Designing a nanobody against a Paenibacillus phage protein

The target is a phage protein from Paenibacillus, or possibly one domain of it: MGKLTDLDEAIFDYEGEHGRIPEKVIVSIKYFNELIKDPKARQAVILSHDGSLTIMGIPCEKKPKQTEDYIFE

The starting nanobody, numbered sequentially along its chain, is: QVQLVESGGGLVQAGGSLRLSCAASGNIFSKYIMGWYRQTPGSQRELVATIILNSGSYAGNTNYVDSVKGRFTISGDNAKNTVYLQMSSLKPEDTAVYYCNLRFRPKFSVYEYDYWGQGTQVTVSS

The predicted pose of the binder on its target:
């Protein structure tokens, strides 16, 4: 659960700084693959039949060449 | 439920100071964000300042909109469940209704609880 907890804390900090939750979370492939190894973290990830992906209800994209674990927009 | 009660607004001359207070009561969460927003007629509500709070501790991160940096300070009083906005070097363009806000999102949740005070008028005369 460490990976999901880290992301949740980062979203909270983002909200404190910006007064809103992020509109999008962009994750590295490495971070995403590590995140979904935890069954509880997988429950926070939703892939819809239209191909859209969310983490904790926030639109999410995987970016193959991103070095950062996650970036907020 | 959380109730927010603002106070401290009023009329002040440019260059003057005011301190706004927001007392929070009810079911206070372990970690949450309080902030001040302001609004003039015909405009969207603008973020002014935020502070991150833990259960009765106010030693959290603060953030400000650029237009008030160096002039406004947000702080908390653990004993009173109260946050303050100390406004200094006030300008006519600071004239607005100021609203206290409390936001909380349960861990790992998409749901956000969002509470607002009634607003307090600040008027800065030239």

All structures and binding effects here are computed rather than measured, and they could be wrong.

With methionine in place of the binder's Ile33 (CDR1) and leucine in place of Glu112 (CDR3), is predicted binding tightened or loosened?

Result: Loosened, by the look of it. Neither this variant nor the starting design settles into a reliable position on the target, so contacts cannot explain the difference. The starting design remains the current lead.

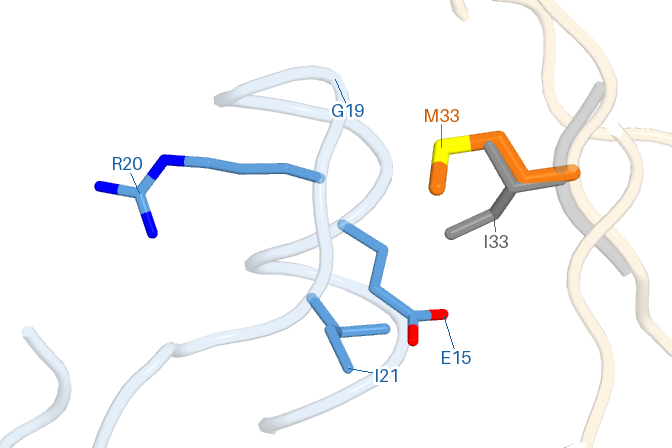
Methionine (orange) in place of Ile33 (gray) near target Glu15, Gly19, Arg20 and Ile21 (blue), with the old binder laid onto the new pose. Only one of the repeated predictions is pictured each time, with dashes for its possible hydrogen bonds; the discussion ignores those that don't recur across predictions.

Would a variant with arginine in place of Lys31 (CDR1), valine in place of Leu53 and asparagine in place of Ser55 (both CDR2), and proline in place of Lys107 (CDR3) be expected to bind weaker or stronger?

Result: Stronger, most likely. A defined pose appears, with Arg31 forming a salt bridge to target Asp8 and resting against target Phe12. Val53 and Pro107 only graze the target, and Asn55 makes no lasting contact. Arginine suits this acidic helix, though the gain cannot be assigned to one substitution. All four carry forward.

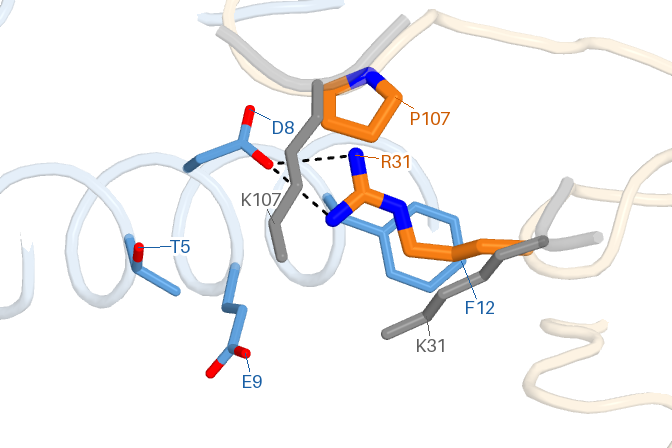
Arginine in place of Lys31 and proline in place of Lys107, with target Thr5, Asp8, Glu9 and Phe12.

Is predicted binding preserved, improved or reduced with asparagine in place of Ile52 in CDR2?

Result: Improved. Isoleucine lies against target Phe12 and Gly16. Asparagine keeps only the Phe12 contact, while the binder's framework residue Asn63 now reaches Gly16. An unbranched, polar start to the loop may not be the whole story, but the change plausibly lets the helix sit closer to the framework. This variant becomes the current lead.

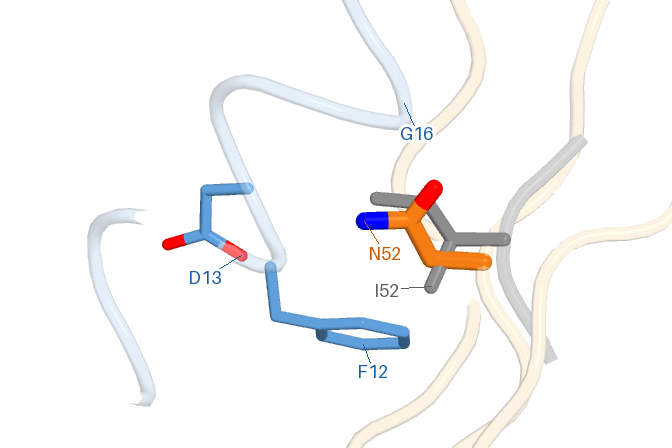
Asparagine in place of Ile52, with target Phe12, Asp13 and Gly16.

How is predicted affinity affected by lysine in place of Pro107 and serine in place of Phe108, both in CDR3?

Result: It decreases sharply. Position 107 skims target Asp8 either way. Phe108, however, nestles against target Met1, Leu4, Thr5, Asp8 and Met56, and its backbone hydrogen-bonds to Asp8. Serine loses that bond and nearly all the packing, probably leaving a partly hydrophobic patch uncovered. The lead is unchanged.

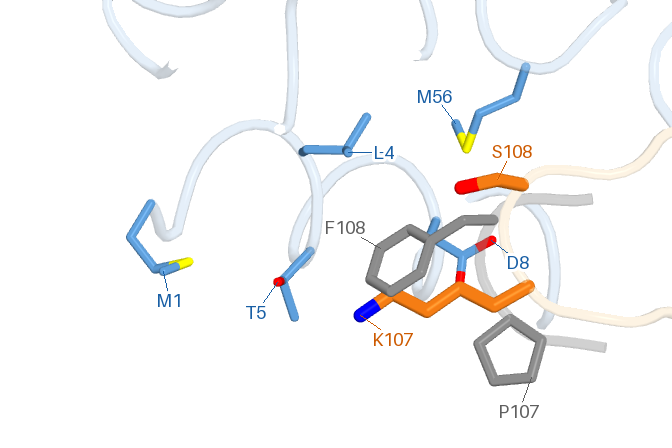
Serine in place of Phe108 and lysine in place of Pro107, with target Met1, Leu4, Thr5, Asp8 and Met56.

Is the binder predicted to stick better with serine in place of Arg31, arginine in place of Asn52, serine in place of Asn54 (CDR2) and aspartate in place of Arg105 (CDR3)?

Result: No, much worse, and the pose changes. In the lead, Arg31 pairs with target Asp8 and Glu9, Asn54 hydrogen-bonds to Glu9, and Arg105 bridges target Asp8 and Glu15. Neither serine holds a contact, and Asp105 brings a negative charge close to Asp8. Arg52 picks up Asp8 and Glu9, apparently too little compensation. The lead stands.

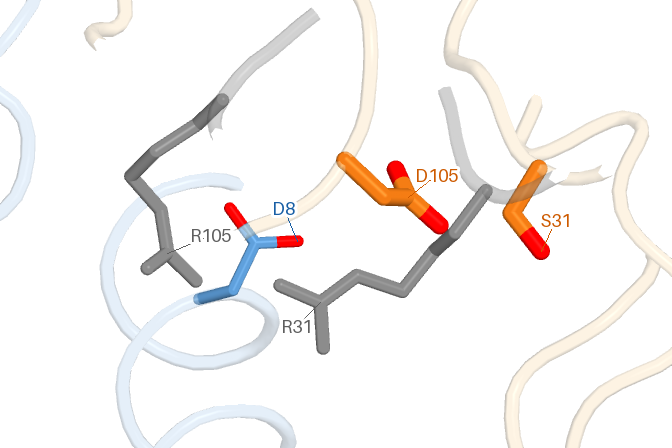
Aspartate in place of Arg105 and serine in place of Arg31, with target Asp8 and the old binder laid onto the new pose.

With asparagine in place of Arg31 and isoleucine in place of Phe108, is predicted binding tightened or loosened?

Result: Greatly loosened, it seems, and no dependable pose remains. Neutral asparagine cannot make Arg31's salt bridges, and branched isoleucine may fit poorly where the flat ring lay. Either could be responsible, and neither is kept.

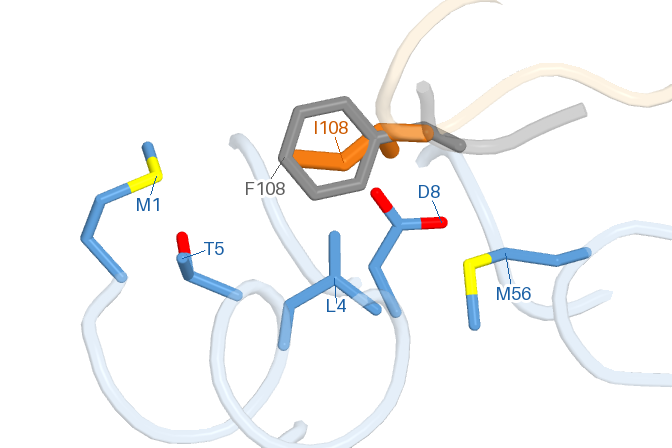
Isoleucine in place of Phe108, with target Met1, Leu4, Thr5, Asp8 and Met56.

Would leucine in place of Ile33, asparagine in place of Thr50 (CDR2), alanine in place of Arg105 and asparagine in place of Glu112 be expected to make binding weaker or stronger?

Result: Far weaker, most likely, with the pose now uncertain. In the lead, Ile33 lies against target Phe12, Glu15 and Gly16, Thr50 hydrogen-bonds to the Gly16 backbone, and Glu112 touches target Ile21. Alanine cannot replace Arg105's salt bridges or its packing on target Ile11, making it a plausible culprit. The variant is dropped.

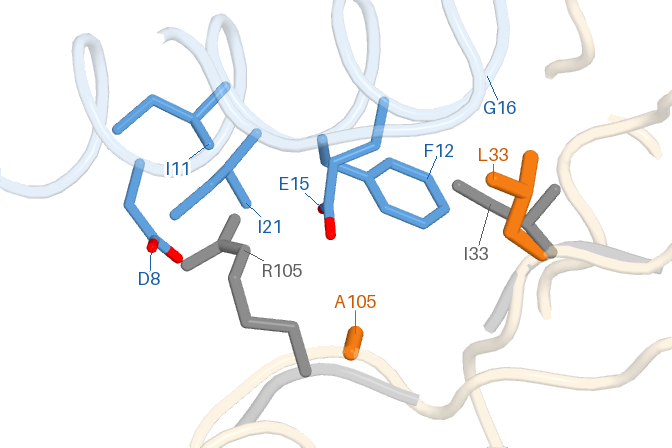
Alanine in place of Arg105 and leucine in place of Ile33, laid onto the earlier pose, with target Asp8, Ile11, Phe12, Glu15, Gly16 and Ile21.

Is predicted binding preserved, improved or reduced with leucine in place of Arg31, arginine in place of Tyr32 (CDR1), isoleucine in place of Arg103 (CDR3) and arginine in place of Phe108?

Result: Heavily reduced, and the variant has no convincing placement. The hydrophobic replacements can supply neither Arg31's salt bridges nor Arg103's hydrogen bond to the backbone of target Gly19. Arg108 would also put a charge where the ring meets target Leu4 and Met56. The lead stays.

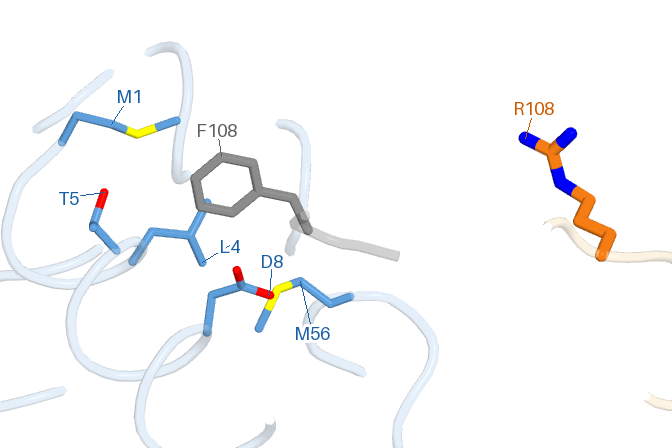
Arginine in place of Phe108, laid onto the earlier pose, with target Met1, Leu4, Thr5, Asp8 and Met56.

What happens to predicted affinity with isoleucine in place of Tyr32 and leucine in place of Phe108?

Result: It decreases. Position 32 only brushes target Phe12, before and after. Leu108 keeps target Leu4, Asp8 and Met56 but falls short of Met1 and Thr5. The binder's Thr50 and Asn63 also lose their hydrogen bonds to target Gly16. New interactions, including a salt bridge from Arg103 to target Glu15, seem not to make up the loss, and the lead holds.

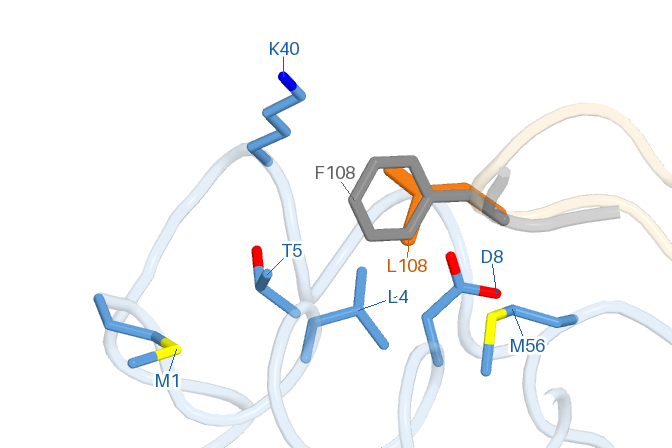
Leucine in place of Phe108, with target Met1, Leu4, Thr5, Asp8, Lys40 and Met56.

Does glycine in place of Phe108, with leucine in place of Val110 in CDR3, make the binder stick better in the prediction?

Result: No, it makes binding far worse. Leu110 keeps valine's contacts with target Ile21, Gly57 and Ile58 and adds Met56. Gly108 retains the backbone hydrogen bond to target Asp8 but has no side chain to pack, suggesting that this bond cannot stand in for the ring. Both are discarded.

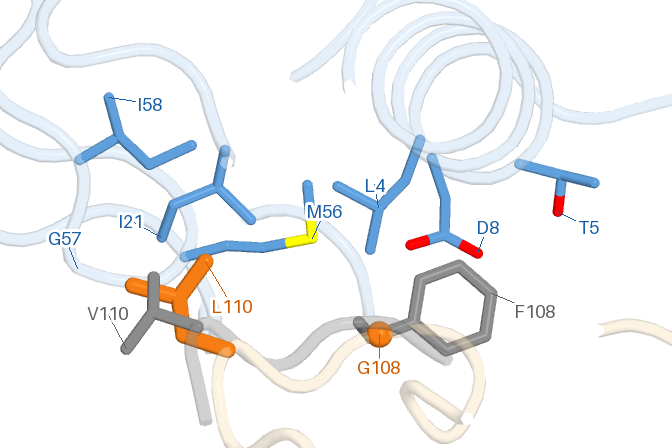
Glycine in place of Phe108 and leucine in place of Val110, with target Leu4, Thr5, Asp8, Ile21, Met56, Gly57 and Ile58.

With methionine in place of Tyr32 and leucine in place of Phe108, is predicted binding tightened or loosened?

Result: Loosened, by the look of it. Met32 is as peripheral as tyrosine, and Leu108 again misses target Met1 and Thr5. A similar outcome with different residues at 32 points toward the leucine, although it is never tested alone. The lead is retained.

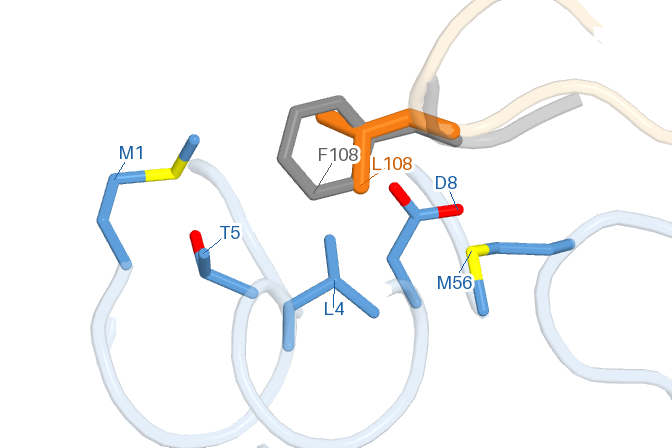
Leucine in place of Phe108, with target Met1, Leu4, Thr5, Asp8 and Met56.

Would a variant with valine in place of Ile33, tyrosine in place of Asn54, leucine in place of Phe108 and asparagine in place of Ser109 (CDR3) be expected to bind weaker or stronger?

Result: Much weaker, most likely. Shorter Val33 keeps target Phe12 but loses Glu15 and Gly16. Tyr54 trades a hydrogen bond to target Glu9 for packing on Phe12, and Arg31 loses Glu9 too. Position 109 remains marginal. These losses along the helix probably compound leucine's thinner coverage at 108. None carries forward.

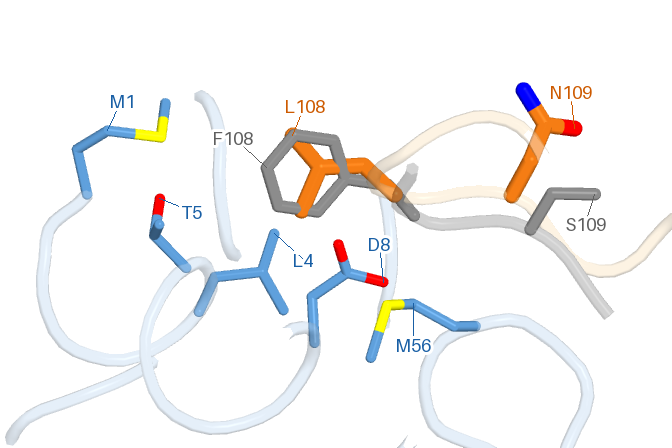
Leucine in place of Phe108 and asparagine in place of Ser109, with target Met1, Leu4, Thr5, Asp8 and Met56.

Is predicted binding preserved, improved or reduced with only methionine in place of Phe108?

Result: Reduced. Methionine keeps most of the ring's contacts and the backbone hydrogen bond, but loses target Met1, while the binder's Asn63 stops packing against target Gly16. This lone substitution shows that phenylalanine itself matters, perhaps because a broad, rigid ring covers the patch better than a flexible chain. Phe108 stays.

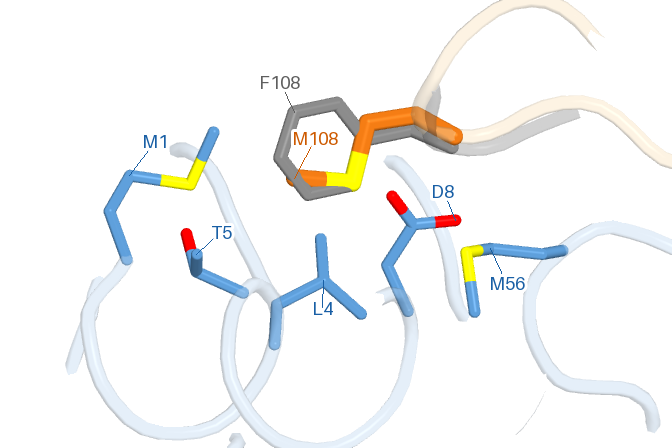
Methionine in place of Phe108, with target Met1, Leu4, Thr5, Asp8 and Met56.

How does predicted affinity respond to aspartate in place of Asn52 and tyrosine in place of Phe108?

Result: It falls steeply. Tyr108 keeps most of the packing and adds a hydrogen bond to target Thr5, though it loses Met1. Asp52 still touches target Phe12 but sits close to target Asp13, and Arg31 loses its bridge to target Glu9. Charge repulsion is a likely cause, although the tyrosine cannot be cleared. The lead is unchanged.

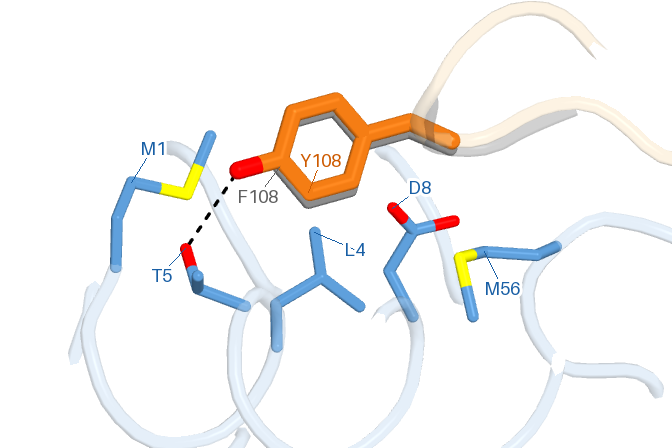
Tyrosine in place of Phe108, with target Met1, Leu4, Thr5, Asp8 and Met56.

Is the binder predicted to stick better with phenylalanine in place of Ile33 and alanine in place of Val110?

Result: No, worse. Phe33 touches the same target residues as isoleucine, but the binder's Thr50 and Asn63 lose their hydrogen bonds to target Gly16, possibly because the ring crowds them. Ala110 gives up target Ile21 and Ile58 while gaining a backbone-to-backbone hydrogen bond with Met56. The pair is set aside.

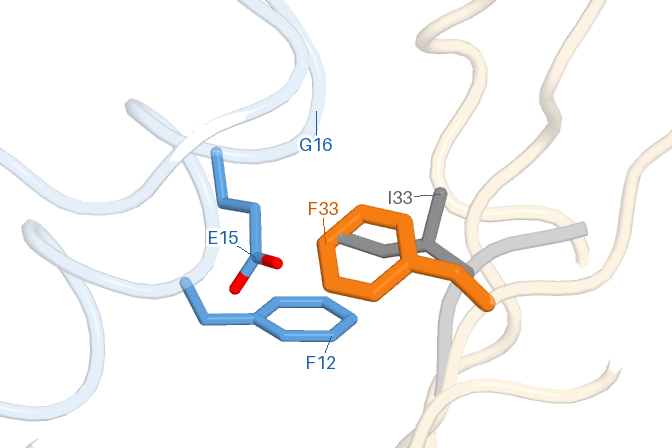
Phenylalanine in place of Ile33, with target Phe12, Glu15 and Gly16.

With threonine in place of Arg103 and phenylalanine in place of Val110, is predicted binding tightened or loosened?

Result: Loosened, apparently. Thr103 loses arginine's hydrogen bond to target Gly19 and just grazes Glu15. Phe110, despite its size, touches only target Gly57, losing Ile21 and Ile58, so the added bulk seems to find no pocket. The lead remains.

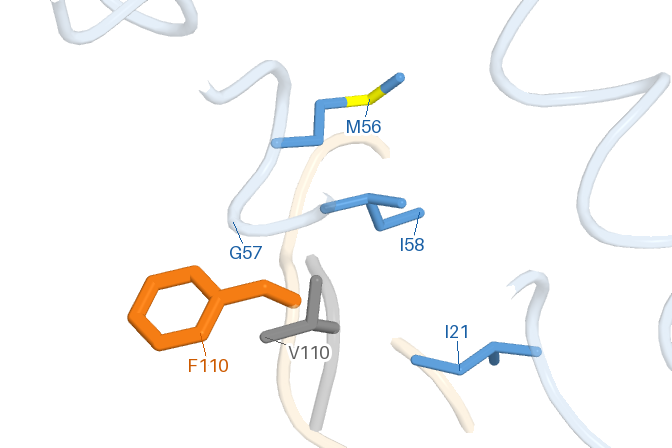
Phenylalanine in place of Val110, with target Ile21, Met56, Gly57 and Ile58.

Would threonine in place of Ser109 and asparagine in place of Val110 be expected to make binding weaker or stronger?

Result: Far stronger, most likely. Asn110 exchanges valine's packing on target Ile21 and Ile58 for hydrogen bonds to the backbone of the Met56–Gly57 loop, a natural partner for a small amide residue. Thr109 only brushes Met56. Elsewhere, Arg103 gains a salt bridge to target Glu15, and the binder's framework Leu47 meets target His18. The contacts point to Asn110, but the credit belongs to the pair, which enters the current lead.

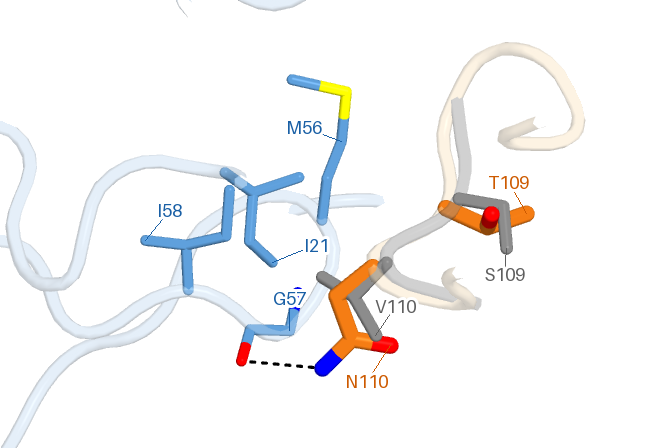
Asparagine in place of Val110 and threonine in place of Ser109, with target Ile21, Met56, Gly57 and Ile58.

Is predicted binding preserved, improved or reduced with phenylalanine in place of Tyr32, alanine in place of Arg103, valine in place of Asn110 and arginine in place of Glu112?

Result: Greatly reduced. Arg112 turns an unfavorable approach to target Glu15 into a salt bridge, but loses glutamate's packing and hydrogen bond with target Ile21. Ala103 abandons target Glu15, Gly19 and Arg20, and Val110 reverts to packing without the loop hydrogen bonds. Phe32 stays peripheral. The losses appear to outweigh the better charge match, so the lead stands.

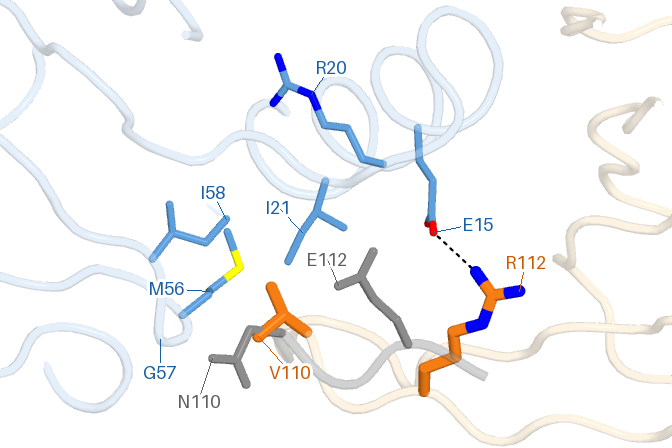
Valine in place of Asn110 and arginine in place of Glu112, with target Glu15, Arg20, Ile21, Met56, Gly57 and Ile58.

What is the predicted effect on affinity of aspartate in place of Asn52 and asparagine in place of Phe108?

Result: Affinity drops sharply, and no trustworthy pose survives. The variant presumably suffers both from a negative charge facing the acidic helix and from a small polar side chain where the ring lay. Neither substitution is kept.

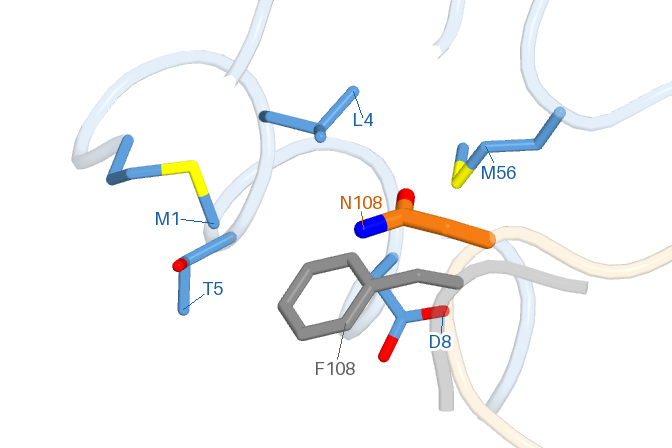
Asparagine in place of Phe108, laid onto the earlier pose, with target Met1, Leu4, Thr5, Asp8 and Met56.

The best design overall combines Arg31, Asn52, Val53, Asn55, Pro107, Thr109 and Asn110. It has a confidently modelled interface and is predicted to bind far better than the start. Its sequence is: QVQLVESGGGLVQAGGSLRLSCAASGNIFSRYIMGWYRQTPGSQRELVATINVNNGSYAGNTNYVDSVKGRFTISGDNAKNTVYLQMSSLKPEDTAVYYCNLRFRPPFTNYEYDYWGQGTQVTVSS

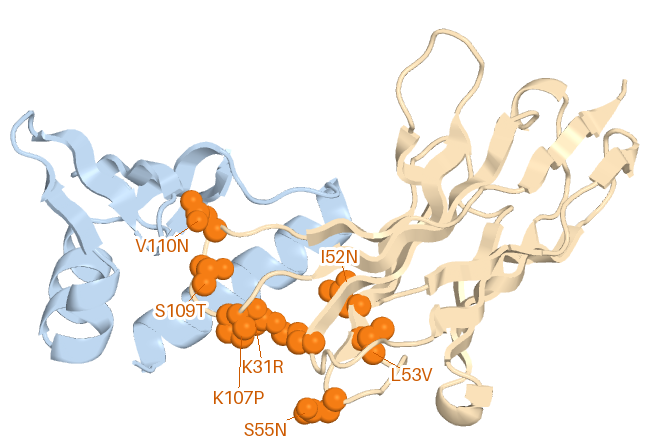
The final complex, with the target pale blue, the binder pale orange and the side chains that differ from the start as orange spheres.

What does this target want from a binder? The predictions favor positive charge along its acidic helix: Arg31 against target Asp8 and Glu9, Arg105 between Asp8 and Glu15, and Arg103 at Glu15 and the following loop. They favor phenylalanine at 108, covering target Leu4, Thr5, Asp8 and Met56, and asparagine at 110, accompanied by Thr109, to hydrogen-bond with the Met56–Gly57 backbone. Around target Phe12 and Gly16, they favor medium-sized Ile33 and neutral Asn52, with Thr50 and Asn63 free to reach the Gly16 backbone.

The predictions argue against aspartate at 52 or 105, removing the arginines, resizing Ile33, adding an aromatic ring at 110, and replacing Phe108, especially with something small or polar. Most of these warnings come from combined substitutions, and only the preferences for Asn52 over isoleucine and Phe108 over methionine are tested alone.